Target, the FtsK gamma domain-containing protein of Succinatimonas hippei: MRSFIMSKVKMGKDDPLFKTAQLFAEKYYQRNREKITPTCLQSNFGIGYPRAKKLYLAILENESKK

Starting antibody Fv: VH: EVQLQQSGPELVKPGASVKMSCKASGYTFTNYLMNWVKQSHGKSLEWIGRINPGLDLTFYNQKFKGKATLTVDKSSRTAHMELRSLTSADSALYFCVRDYFIGGDIDAYWGQGTTVTVSS VL: DILLTQSPAILSVSPGERVSFSCRASQSVGNRLHWYQQRTNGSPRLVIKYASTLASGIPSRFSGSGSGTDFTLSINSVESEDIADYYCQQSYDEPDTFGGGTKLEIK

Modelled complex:
């Protein structure tokens, strides 16, 4: 079974939306001086909350590496 | 004054296809999601899918994959839904629904609905 | 799919009474639960968003509460214009789902 590979599937950084979500998060901060939330990502992209949360966490992780 | 004007009633034969429209006005079309919802005779509501017209992203309820196709025409601010291979189970009232905007707030506006009747 | 169970199917109350509508989710949806009103021959209209926030243009007699799996819509003094079907909808995960509805009748 490929379940072990699935433990890393959609780590957020591998999501096809990641770069677009990251750009959105940067524009959102510039406009509002607030960080995006999983709900912001969910509503902007029309995705489920679990996927939005993974994207959100990946964006935060990438920002901390700067 | 958000408005969603849907196309008129459809009477169609089994096996045919129908394409209905939803013309949006009063807001920036590409900044919001457009959803489609089926309301059956028993008044049950089923989400069919949504399209993000700004990103050309479409998401379907798995139940409606192969049945429904969602598209938009940004230049006319019009969303379309095509239903194929119609059966009597497809007879229903179909709504377009604009919801969410940037920031995650929900501000839902429903069109008046398009009635589809599949006659044998 | 996340199942939303609304109860009861019909609420029949006198004008001025308080009424409450129940919606239970088969798994936690956090606060991503919304309430709609649909009058006879009308389109649904958003009443409560995110479990407890009053939607724009909705009278303050409407309120919502709950989180996770158990949600309540309340009208603290029912008026004749409130006769409608009421639906809950979750937007936590795909597919979005609706409850079966509760019909409000006035005696």

The site was a mostly helical patch around a short loop, Gly46 to Gly48. VH hydrogen-bonded to target Ser43, Asn44 and Gly46 and lay against Phe24, Phe45 and Ile47, while VL met Thr39, Gln42, Tyr49 and Pro50. Binder residues are marked VH or VL, unmarked residues belong to the target, and numbering is sequential along each chain. Nothing here was measured experimentally: both structures and outcomes were computational predictions.

## Design 1: VH 52 and VL 32

Changing VH asparagine 52 to isoleucine and VL arginine 32 to histidine ranked lower than the start, which remained the current lead. The asparagine had hydrogen-bonded to the Asn44 backbone, and the arginine to Thr39 and Gln42. The variant could not be placed reliably on the target, so losing those bonds was only a possible explanation.

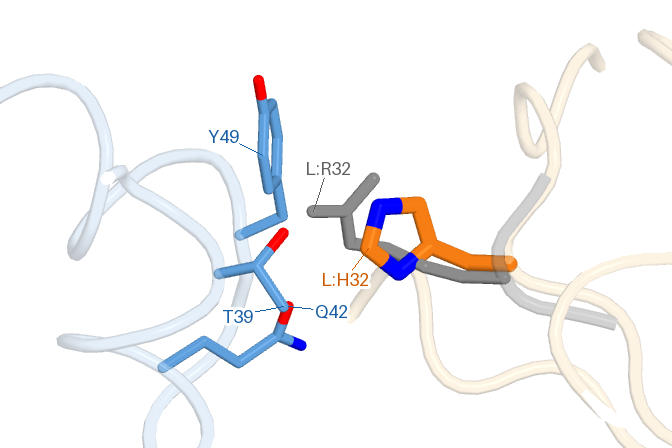
VL arginine 32 (gray) to histidine (orange), overlaid on the earlier pose, with target Thr39, Gln42 and Tyr49 (blue). Here and below, any dashes link polar atoms that lie close in one sampled model; the text counts only contacts that most of the models share.

## Design 2: VH 55 and VL 91

With VH leucine 55 to tyrosine and VL serine 91 to phenylalanine, computed binding went up sharply, and both were carried forward. The leucine had touched only Phe45, whereas the tyrosine, a ring with a polar tip, also reached Thr20 and Asn44 and hydrogen-bonded to the latter. VL Phe91 kept the backbone bond to Gln42 and added packing against it. Elsewhere, VH Asn52 gained a bond to the Phe45 backbone, and VH Gly104 lost one to Ser43. This design alone could not divide the credit.

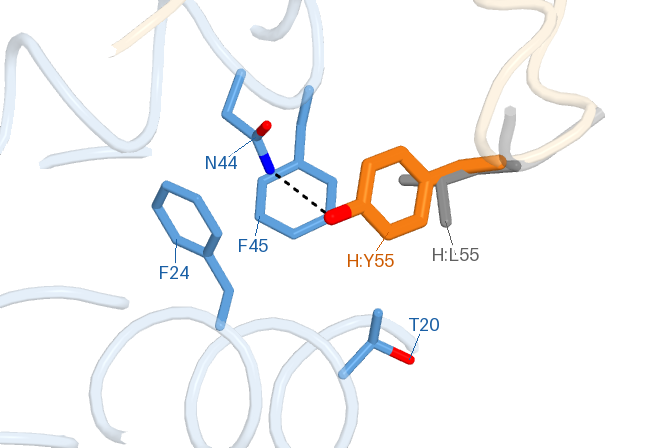
VH leucine 55 to tyrosine, with target Thr20, Phe24, Asn44 and Phe45.

## Design 3: VH 55

VH tyrosine 55 to tryptophan ranked lower than the current lead. The larger ring reached Leu23 and Phe24 but gave up Asn44, and VH Asn52 lost its bond to Phe45. Extra hydrophobic contact apparently did not repay the missing hydrogen bonds.

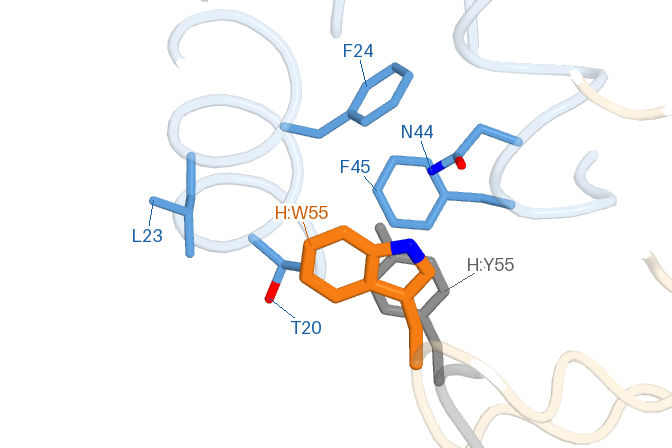
VH tyrosine 55 to tryptophan, with target Thr20, Leu23, Phe24, Asn44 and Phe45.

## Design 4: VH 55

Returning VH tyrosine 55 to leucine sent computed binding far down. Its contacts shrank to Phe45 alone, and the neighboring bond from VH Asn52 to Phe45 disappeared again. Because VL Phe91 was still present, this showed that the tyrosine mattered in its own right.

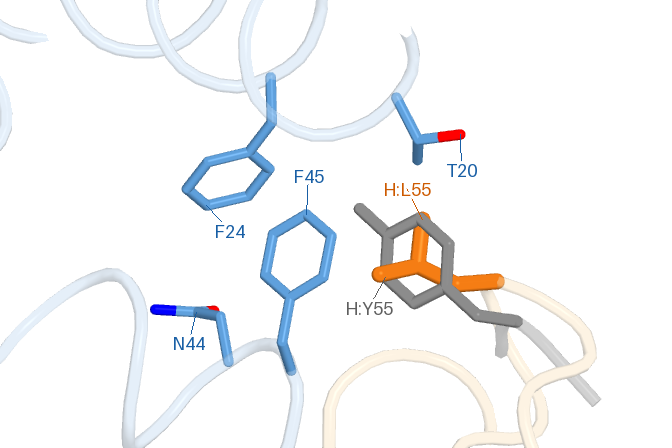
VH tyrosine 55 to leucine, with target Thr20, Phe24, Asn44 and Phe45.

## Design 5: VH 55 and 102

Pairing VH tyrosine 55 to phenylalanine with VH isoleucine 102 to valine ranked lower. Without its hydroxyl, the ring sat against Thr20, Phe24 and Phe45 but made no bond to Asn44. The isoleucine had covered Phe24, Cys40, Ser43 and Asn44, while the shorter valine only grazed Tyr28. Either loss could have contributed.

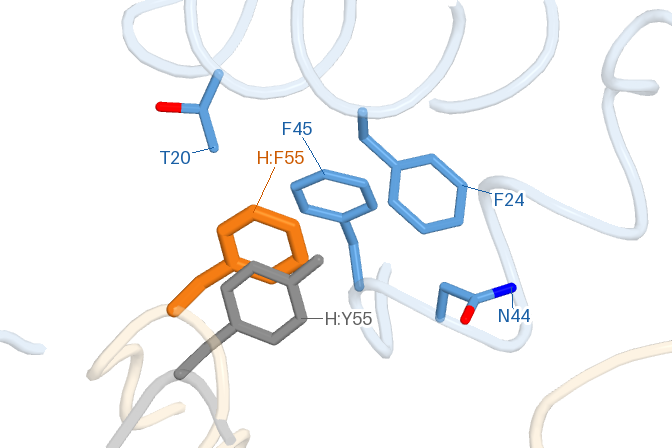
VH tyrosine 55 to phenylalanine, with target Thr20, Phe24, Asn44 and Phe45.

## Design 6: VH 100 and VL 32

VH tyrosine 100 to leucine plus VL arginine 32 to methionine ranked far lower. Neither residue at VH 100 held a consistent target contact in this comparison. Methionine lay against Gln42 and Tyr49 but lacked arginine's hydrogen-bond donors for Thr39 and Gln42, making it the likelier cause, though it was not tested alone.

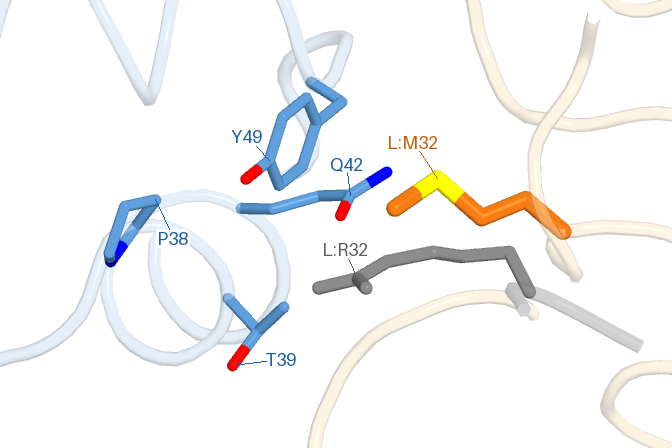
VL arginine 32 to methionine, with target Pro38, Thr39, Gln42 and Tyr49.

## Design 7: VL 91

After VL phenylalanine 91 to asparagine, computed binding went down. The backbone bond to Gln42 survived, but the packing against that residue was gone. VH Gly104 regained its bond to Ser43 without making up the difference, suggesting that the ring's contact was worth more.

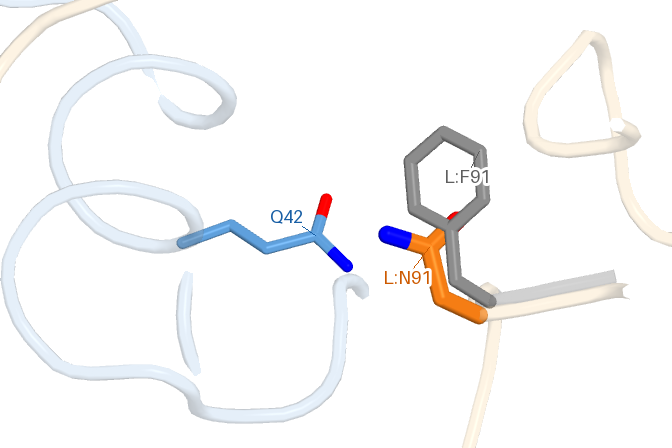
VL phenylalanine 91 to asparagine, with target Gln42.

## Design 8: VL 30

VL glycine 30 to glutamate ranked higher and became the current lead. Glycine had made no lasting contact, while glutamate rested against Tyr49 and formed a salt bridge with Lys53. The gain plausibly came from extending the interface to a complementary charge.

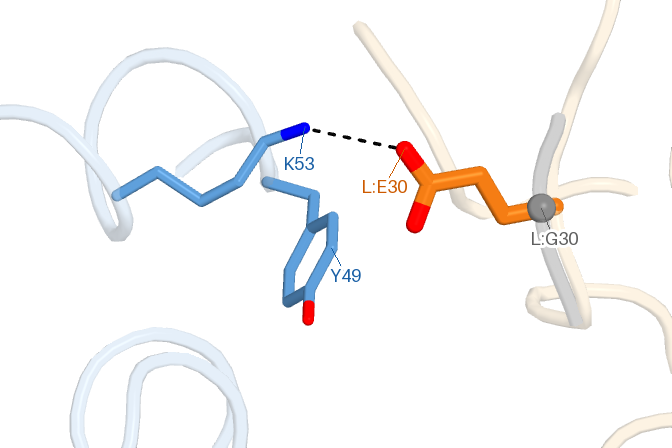
VL glycine 30 to glutamate, with target Tyr49 and Lys53.

## Design 9: VH 33 and 101

With VH leucine 33 to isoleucine and VH phenylalanine 101 to glycine, computed binding went up, and both replacements were kept. The leucine had rested on Gly46, and the phenylalanine had met Ser43 through packing and a backbone bond. Both new residues merely brushed the target, so the contacts did not explain the gain.

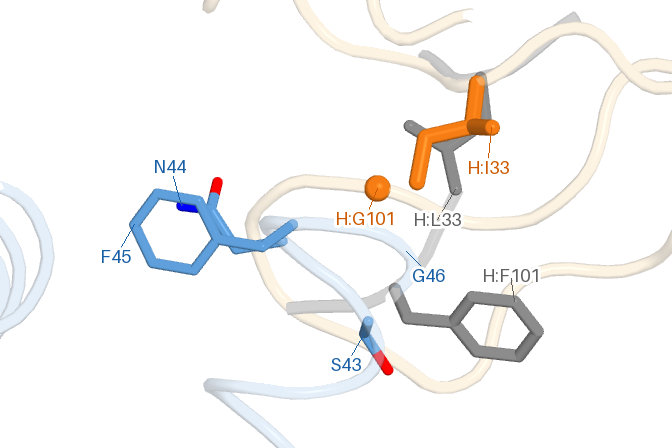
VH leucine 33 to isoleucine and VH phenylalanine 101 to glycine, with target Ser43 through Gly46.

## Design 10: VH 50 and 104

VH arginine 50 to alanine, together with VH glycine 104 to leucine, ranked far lower. Alanine lost the arginine's packing on Gly46 and its bond to that residue's backbone. The leucine found no stable partner, where glycine had skimmed Ser43. A target glycine leaves its backbone accessible to a donor such as arginine, so that loss seemed the likelier cause.

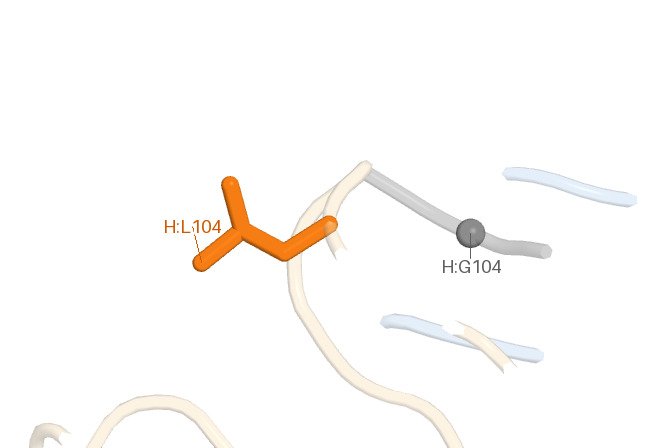
VH glycine 104 to leucine, with the old binder overlaid on the new pose and no target residue near enough to draw.

## Design 11: VH 104

VH glycine 104 to aspartate left computed binding about the same and was not adopted. Only a marginal contact with Ser43 disappeared. This tolerance supported the suspicion about VH Arg50 in design 10, although aspartate and leucine need not behave alike.

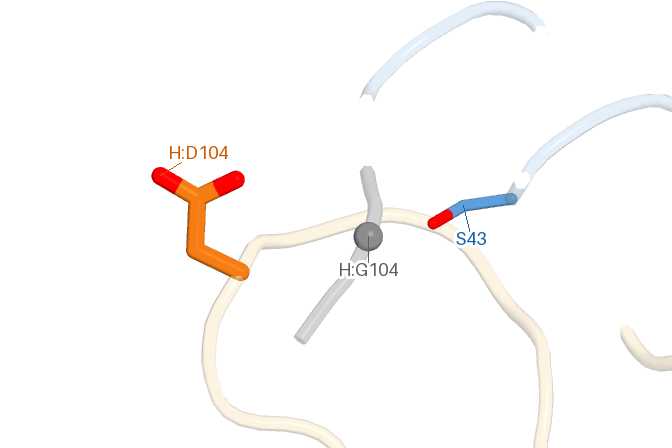
VH glycine 104 to aspartate, with target Ser43.

## Design 12: VL 93

Changing VL aspartate 93 to tyrosine ranked lower. Both side chains leaned on Pro50. VL Tyr92 gained a hydrogen bond to Lys53 while VH Phe59 lost contact with Gly46, a mixed exchange that offered no clear explanation.

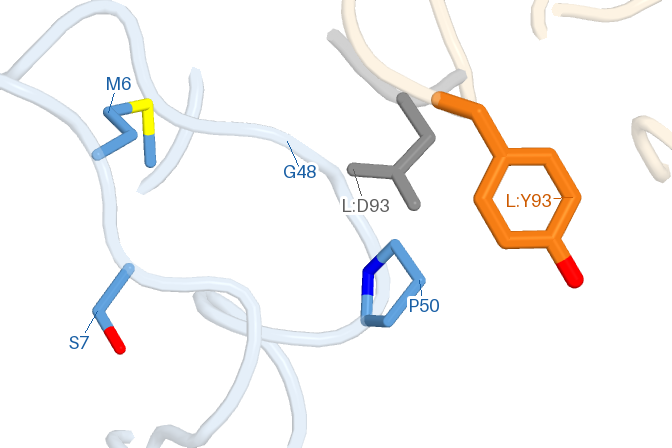
VL aspartate 93 to tyrosine, with target Met6, Ser7, Gly48 and Pro50.

## Design 13: VH 29 and 99

VH phenylalanine 29 to serine with VH aspartate 99 to isoleucine ranked higher, giving a new current lead. Neither position consistently touched the target before or after. Elsewhere, VH Gly103 gained a backbone bond to Ser43, VH Leu57 settled against Phe45 and VL Arg32 against Thr39, while some packing on Ser43, Gly46 and Pro50 was lost. The effect was probably indirect, perhaps through loop shape.

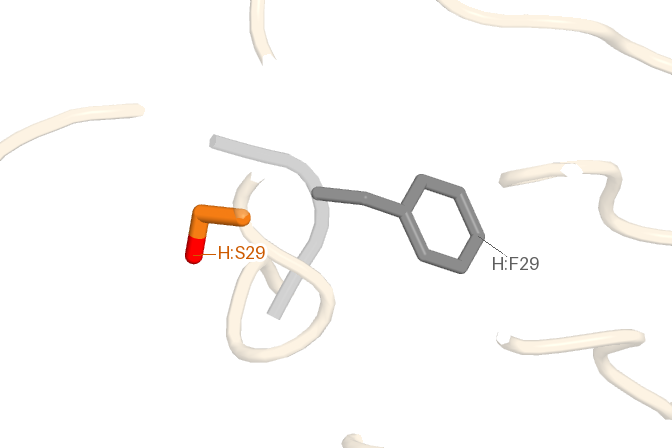
VH phenylalanine 29 to serine, with no target residue near enough to draw.

## Design 14: VL 32

On changing VL arginine 32 to tryptophan, computed binding went down steeply. Arginine had bonded to Thr39 and Gln42 while lying along Tyr49. The variant gave no dependable pose, but a rigid, bulky ring would plausibly struggle to reproduce that arrangement.

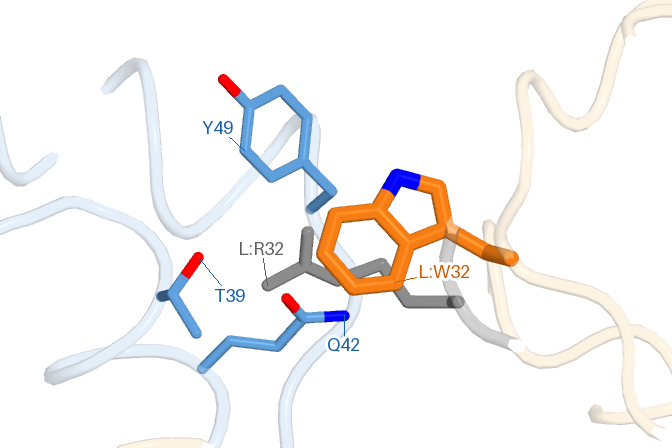
VL arginine 32 to tryptophan, with target Thr39, Gln42 and Tyr49.

## Design 15: VH 57 and VL 32

Combining VH leucine 57 to asparagine with VL arginine 32 to threonine ranked far lower. The polar asparagine gave up hydrophobic packing on Leu17 and Phe45. Threonine retained Tyr49 but lost the bonds to Thr39 and Gln42, presumably being too short. VH Asn52 and VH Tyr55 also lost their bonds to Asn44, so the disruption spanned both chains.

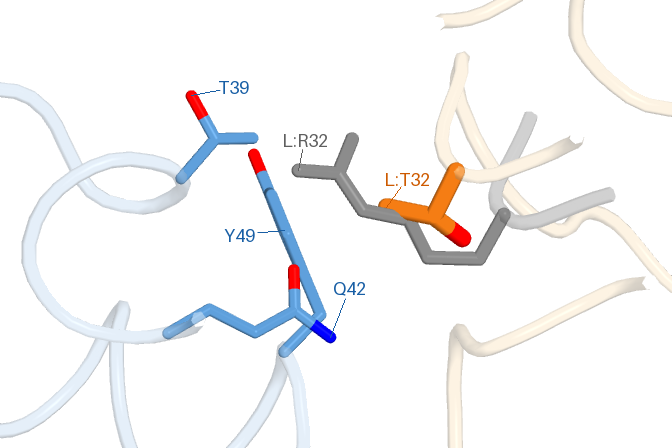
VL arginine 32 to threonine, with target Thr39, Gln42 and Tyr49.

## Design 16: VH 55 and 57

With VH tyrosine 55 to methionine and VH leucine 57 to isoleucine, computed binding went down. Methionine kept Phe45 but lost Thr20 and Asn44, and isoleucine kept Leu17 but lost Phe45. New packing by VH Ile33 and a bond from VL Glu94 to the Gly48 backbone apparently did not compensate.

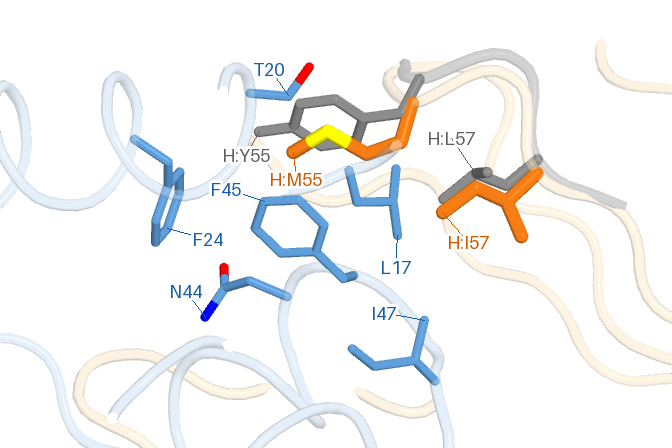
VH tyrosine 55 to methionine and VH leucine 57 to isoleucine, with target Leu17, Thr20, Asn44 and Phe45.

## What the predictions favored

Design 13 was the best overall: VH: EVQLQQSGPELVKPGASVKMSCKASGYTSTNYIMNWVKQSHGKSLEWIGRINPGYDLTFYNQKFKGKATLTVDKSSRTAHMELRSLTSADSALYFCVRIYGIGGDIDAYWGQGTTVTVSS VL: DILLTQSPAILSVSPGERVSFSCRASQSVENRLHWYQQRTNGSPRLVIKYASTLASGIPSRFSGSGSGTDFTLSINSVESEDIADYYCQQFYDEPDTFGGGTKLEIK

It ranked far higher than the start, with a confidently predicted interface. Its replacements were Ser29, Ile33, Tyr55, Ile99 and Gly101 in VH, and Glu30 and Phe91 in VL.

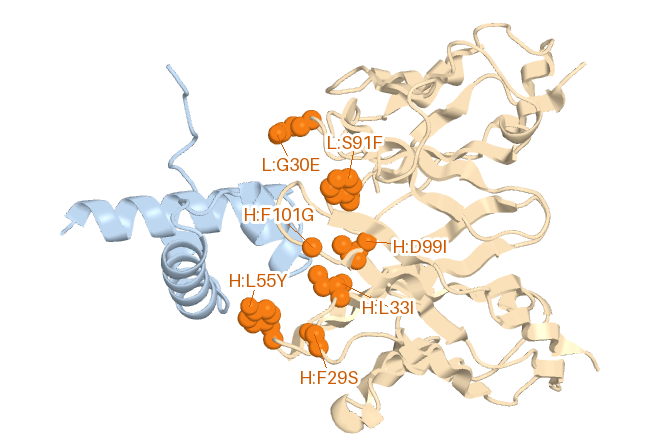
The final complex, with the target pale blue, the binder pale orange and side chains differing from the start as orange spheres.

On VH, the predictions favored tyrosine at 55, the only residue tried there that both packed against Phe45 and hydrogen-bonded to Asn44. Around it, hydrogen-bonding side chains at VH Arg50 and VH Asn52 held the target backbone from Asn44 to Gly46, while hydrophobic VH Leu57 and VH Ile102 covered Leu17, Phe45 and Phe24. Those supporting positions were changed only in pairs, so their individual importance was less certain.

On VL, the predictions favored arginine at 32 for Thr39 and Gln42, phenylalanine at 91 against Gln42, and an acidic side chain at 30 facing Lys53. VL Tyr92 held Tyr49 and Pro50 but was never varied. The replacements to avoid were those that traded hydrogen bonds for hydrophobic bulk at VH 55 or VL 32, shortened well-packed side chains such as VL Phe91, or put tyrosine at VL 93.